# Tuning a minibinder against a DUF86 protein

The target is a bacterial DUF86 domain-containing protein. Its site is a mostly helical surface, edged by loops, that mixes nonpolar and charged side chains.

Target sequence: MTLPLEREAVLPRIDGIRKNIQRLQKLGELPLEDFQEGDSFDLAQHHLRLALEGVFHISSHVLSRLPGGRAVEYREIAQKLGDLGVVEKKFAEERLVPMAKLRNLLVHHYADIDPKRLYITVKEHLSDIETFLRHMKTLLEHPEKFDLEVK

Starting minibinder, 91 residues: QSEDEIVNEVLARGPGLWIAIPNPVINRLFDVLAEIGRGASAEAVARELARIFGDHIASLARSGLDEDDKRESRESFLRLAPIILDVARRQ

Predicted complex (target, then binder):
């Protein structure tokens, strides 16, 4: 009776997230002095915003297929992924909720982003995005754990 | 070890610890990393970290953050400080 997960709502977004991560990894190789200047700083914010939007778009699709999962706000989406067991609750609380907050800063408070904060994020939080992608791959491979089918 | 190498090592050893630390404290900690690169002694680094922590605790007490957020911020700092000190000692 539940709607299936749509492979086409997930796989292209995973690919897009990985491409943005690749660009961010290269930017993170720069010394802080170079990272925080001009085009590099703008590109880092751009690619990080796109990667995080991809995370929450996949998450919204997944929640739409689960009982009681519907959520609109990115923070609520992150919390519900943990509450419904799609990811570990600790991972959702300690990693995904901060990602939702960061995405909001990147969209609404562009001029307020601290360069050292962004540098730390690019160097340390891309692995959190990779962990999210591993959970999505597991979900697509074992949807029966959530009484779901994949089409 | 250059400042860039010191920054990279500390970041690699403390993933996730910076989330709860406020921007002004982050900037002061990066100043400490720069001083390590300029040859600051581990003893001088330890004194400065203690001063930063004291200031941070005072600022948290005045803040409107709930107690869980204050605790996370204090604990994250206390886990970062030994990493920074270890790097300083190896210079």

The binder meets the site with helix 1, helix 2 and the loop between them. All structures and outcomes here are computed predictions, not laboratory measurements. Each variant makes one replacement in the template, the best design so far, and is compared with it.

## The contact faces of the two helices

Q: What does L to A at position 11 do in the binder's helix 1?

A: The variant ranks far lower. L11 lies against target I120, K123 and E124, and with alanine no reliable complex is predicted. A methyl group is probably too short to cover that patch.

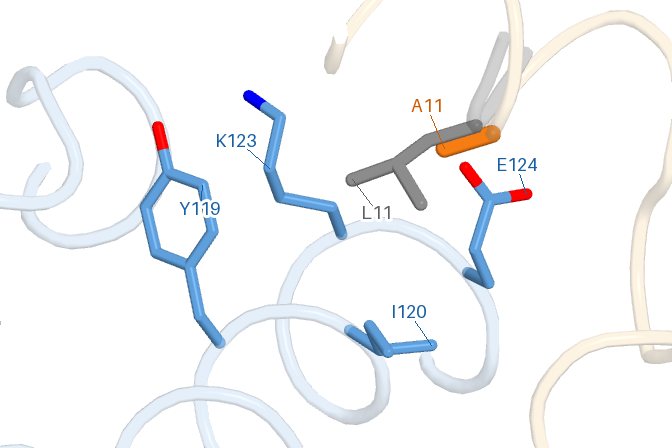
L to A at position 11, overlaid on the template's pose, with the old side chain gray, the new orange, and target Y119, I120, K123 and E124 blue. Throughout, dashed lines are the polar contacts of just the one model drawn; only those that persist from model to model count as bonds in the text.

Q: How about a larger side chain, L to F at position 11?

A: This is expected to reduce affinity sharply. The binder's placement becomes uncertain, perhaps because a rigid ring cannot fit leucine's space beside target I120.

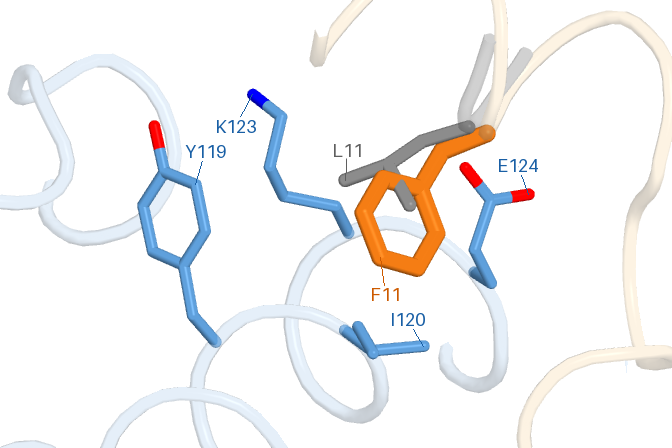
L to F at position 11, overlaid on the template's pose near target I120 and K123.

Q: In helix 2, what follows from I to M at position 26?

A: It ranks far lower. I26 rests against target R117 and I120, whereas methionine yields no dependable pose. Isoleucine's compact, branched shape may matter here.

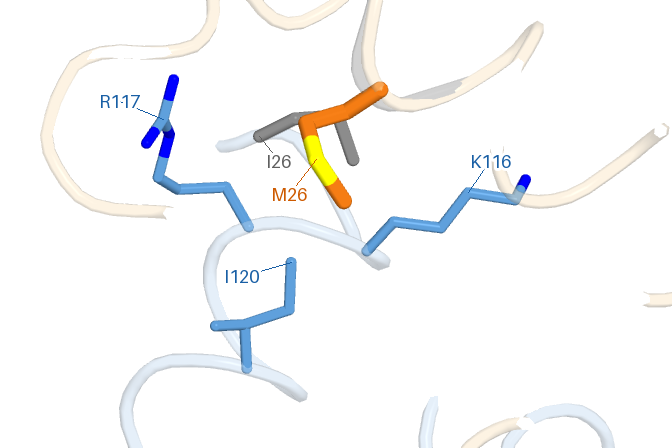
I to M at position 26, overlaid on the template's pose near target R117 and I120.

Q: How does L to V at position 11 fare?

A: Valine ranks lower. It still touches target I120 and E124 but loses K123, and binder I26 loses target I120. The shorter branched chain seems to do only part of leucine's job.

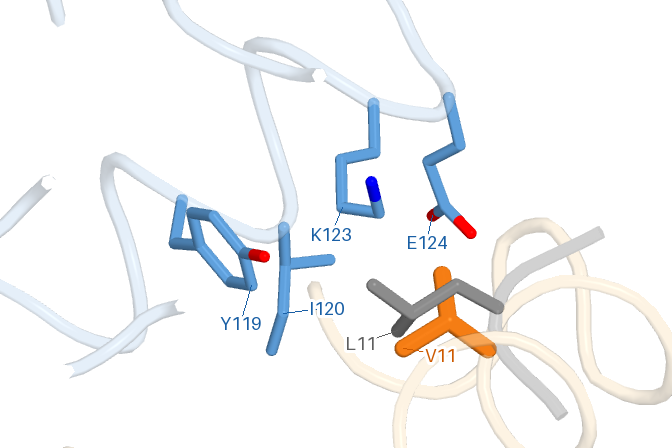
L to V at position 11, with target I120, K123 and E124.

Q: What about reversing a charge, D to K at position 4?

A: A large reduction in affinity is expected. D4 sits against target P31, and the lysine variant has no trustworthy placement. That contact alone does not explain a charge preference.

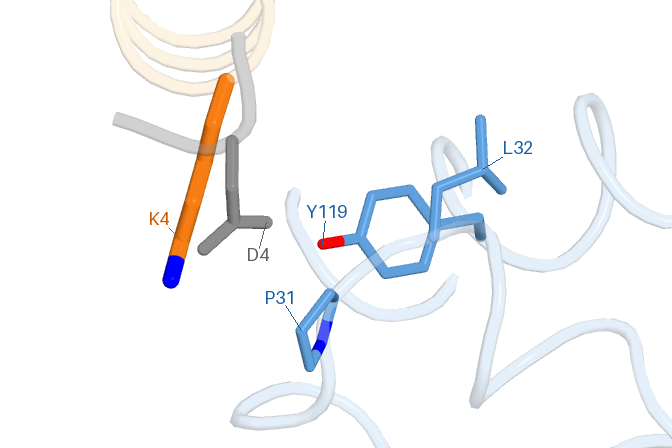
D to K at position 4, with target P31, L32 and Y119.

## Polar contacts and their surroundings

Q: What happens in helix 2 with N to H at position 23?

A: The variant ranks far lower. N23 touches target D114 and hydrogen-bonds to R117, while histidine leaves the complex uncertain. Its ring may not reproduce the amide's geometry.

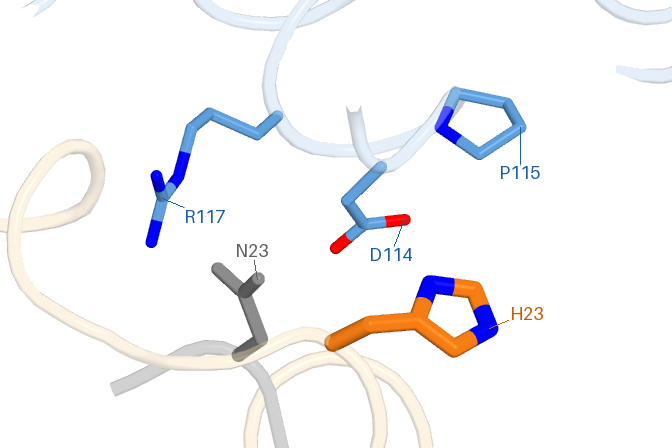
N to H at position 23, with target D114, P115 and R117.

Q: And N to G at position 23?

A: This too ranks far lower, without a reliable pose. Glycine has no side chain to offer target D114 or R117, and it may also loosen the helix.

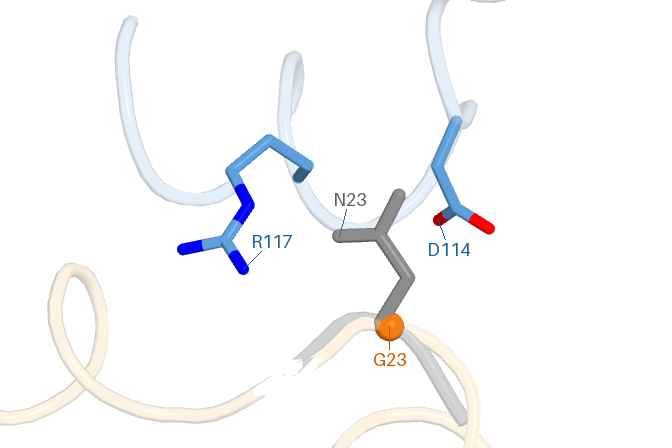
N to G at position 23, overlaid on the template's pose near target D114 and R117.

Q: In the loop, what does G to E at position 16 bring?

A: It is expected to reduce affinity greatly. G16 only grazes target R95, and despite glutamate's complementary charge, no convincing complex emerges. The loop may need glycine's backbone freedom.

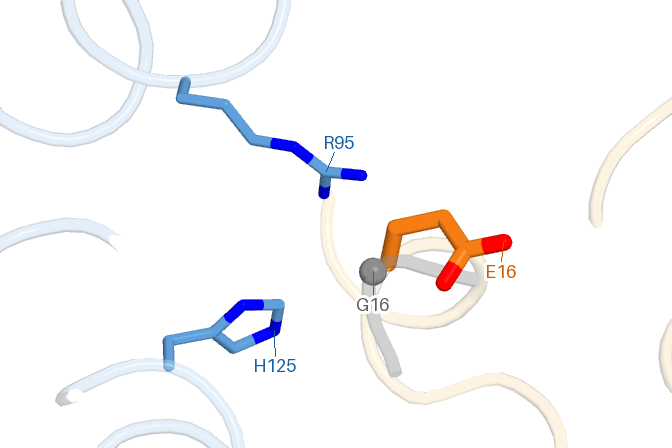
G to E at position 16, with target R95 and H125.

Q: Where does N to M at position 23 rank?

A: Far lower, with its placement unresolved. Methionine lacks the amide that bonds to target R117. Together with histidine and glycine, it suggests a need for asparagine's particular size and polarity.

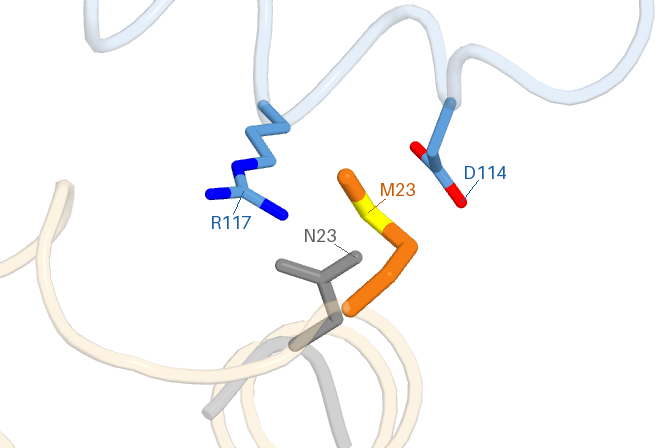
N to M at position 23, with target D114 and R117.

Q: What comes of L to Y at position 11?

A: Predicted affinity falls steeply. Leucine's fit against target I120, K123 and E124 gives way to an uncertain pose. As with phenylalanine, the ring is probably too bulky.

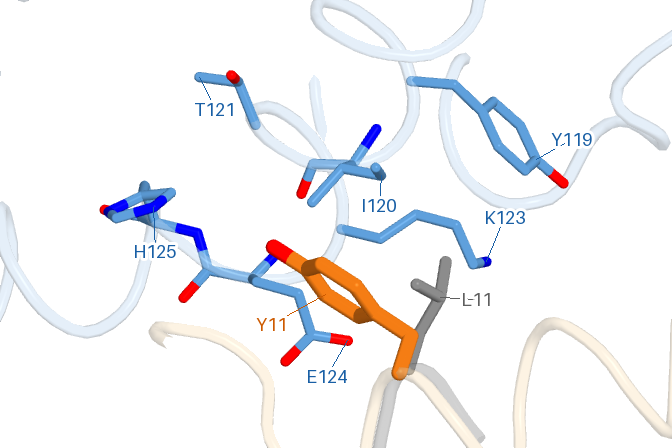
L to Y at position 11, overlaid on the template's pose near target I120, K123 and E124.

Q: How does helix 2 respond to N to W at position 27?

A: The variant ranks far lower. N27 hydrogen-bonds to target D114 and K116, and tryptophan gives no dependable complex. A large indole likely cannot bridge these opposite charges as an amide can.

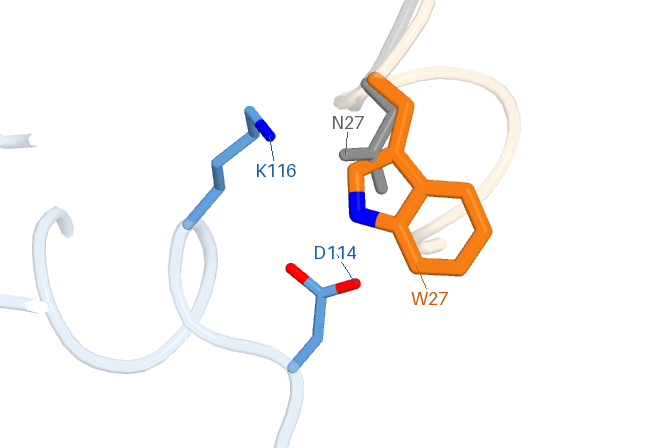
N to W at position 27, overlaid on the template's pose near target D114 and K116.

Q: What does adding a hydroxyl do, in A to S at position 12?

A: It is expected to reduce affinity markedly, and the pose becomes unreliable. A12 merely brushes target E124, so the contacts do not explain an effect this large.

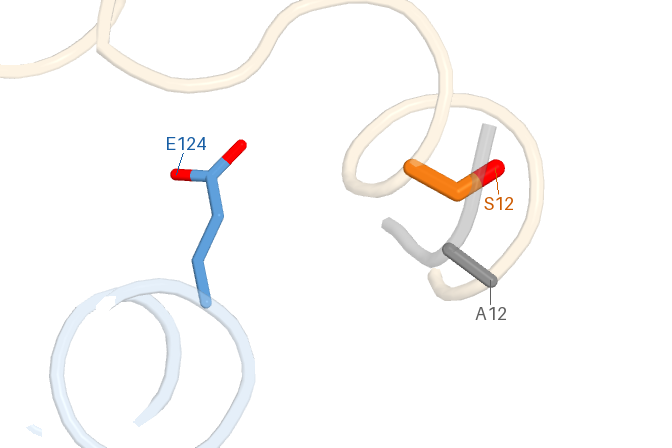
A to S at position 12, with target E124.

## The loop and helix 1

Q: What is the effect of I to L at position 21?

A: This variant ranks higher and becomes the template. Both residues hydrogen-bond to target R117 through the backbone, so the contacts leave the gain unexplained. Leucine may suit the loop's shape better.

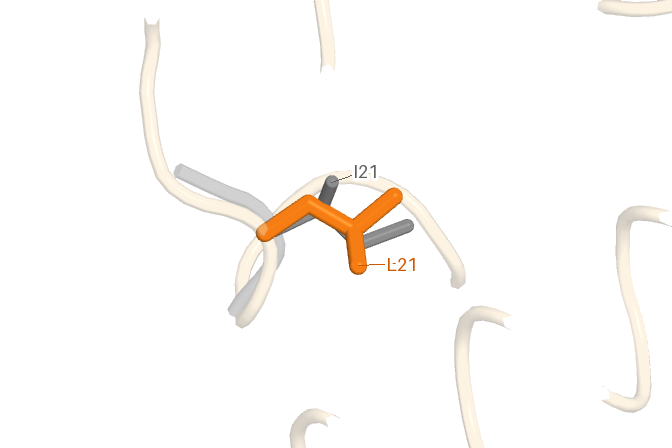
I to L at position 21, with no target residue near enough to draw.

Q: In helix 1, how does N to V at position 8 compare?

A: It ranks far lower. N8 hydrogen-bonds to target K123, which valine's side chain cannot do. That loss may be why the binder has no clear placement.

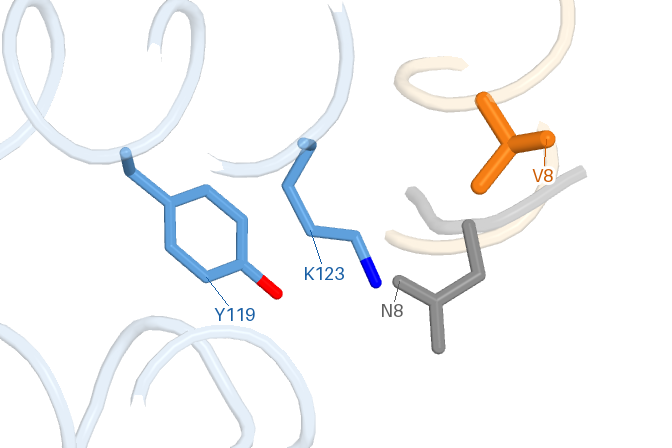
N to V at position 8, with target Y119 and K123.

Q: What about a charge in the loop, I to D at position 19?

A: On this template, it ranks far lower. I19 leans against target H125, and aspartate gives no reliable complex, possibly because that nonpolar contact is lost.

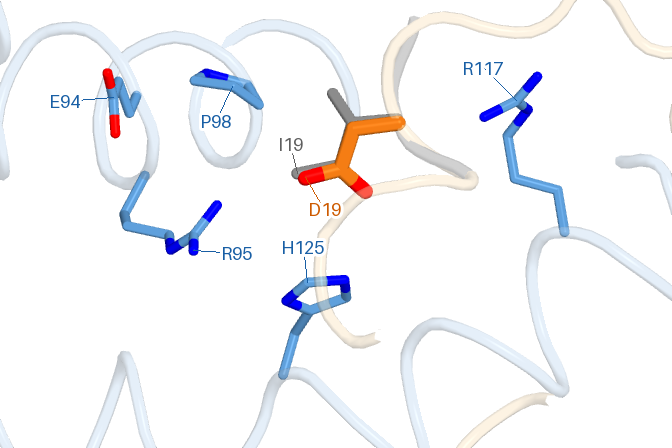
I to D at position 19, overlaid on the template's pose near target R95, P98 and H125.

Q: What does V to I at position 7 change?

A: It is expected to enhance affinity, and it joins L21 in the template. Valine only skims target Y119, while isoleucine settles against target L32. The extra carbon plausibly extends the nonpolar contact.

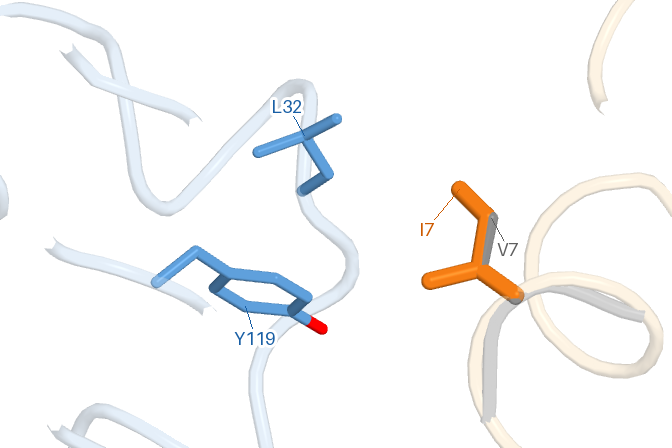
V to I at position 7, with target L32 and Y119.

Q: How does L to K at position 11 turn out?

A: Lysine ranks far lower, leaving the pose in doubt. Target E124 could attract it, but leucine also covers target I120 and K123, probably poor neighbours for a positive charge.

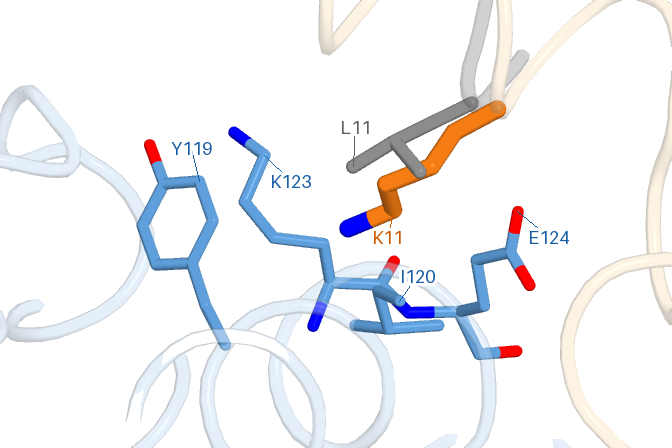
L to K at position 11, overlaid on the template's pose near target I120, K123 and E124.

Q: On the current template, what does I to D at position 19 do?

A: Now it ranks higher and is kept. Where isoleucine simply touches target H125, aspartate hydrogen-bonds to it and forms a salt bridge with target R95. These gains apparently outweigh two costs at target E124: a like charge nearby and a lost contact with binder L11. Only I7 separates this variant from the earlier aspartate one, so context matters, though the contacts do not show why.

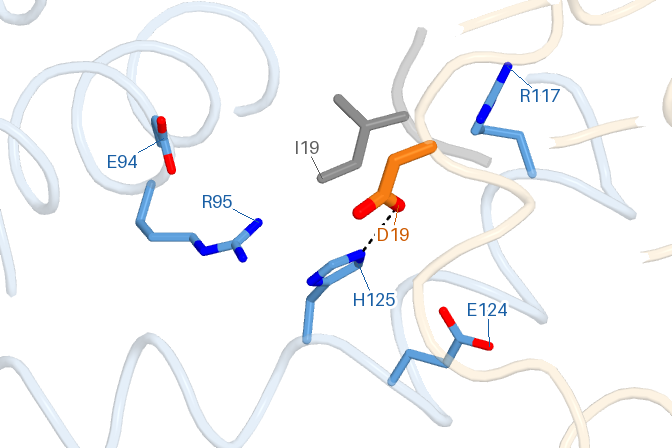
I to D at position 19, with target R95, E124 and H125.

## The whole interface

The best design carries I7, D19 and L21, and ranks far higher than the start.

Its sequence: QSEDEIINEVLARGPGLWDALPNPVINRLFDVLAEIGRGASAEAVARELARIFGDHIASLARSGLDEDDKRESRESFLRLAPIILDVARRQ

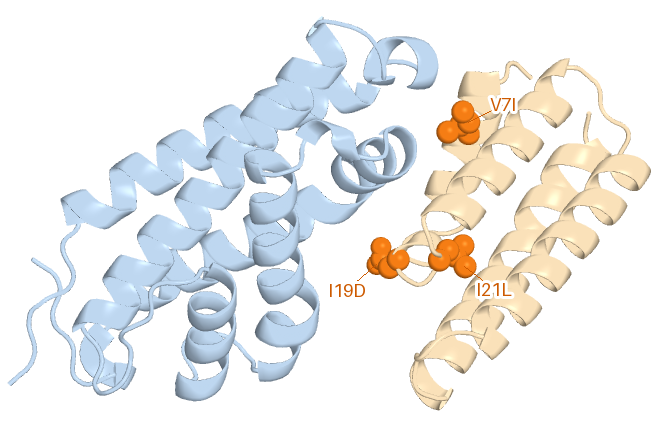
The final complex, with the target pale blue, the binder pale orange and side chains that differ from the start as orange spheres.

The predictions favor closely fitted nonpolar side chains on both binder helices. In the best design, I7 meets target L32, L11 meets target Y119 and K123, and I26 meets target I120. Binder W18 and F30 also cover I120, although no variant tests them.

Around this core, they favor asparagines at binder positions 8, 23 and 27, and aspartate at position 4. In the loop, they favor G16, whose backbone bonds to target E124, and L21, whose backbone bonds to target R117. Aspartate at position 19 suits target R95 and H125, but is favored only with binder I7 present.

By the same predictions, it is best to avoid smaller, aromatic or positive side chains at position 11, lysine at 4, serine at 12, glutamate at 16, methionine at 26, and the loss of those asparagines.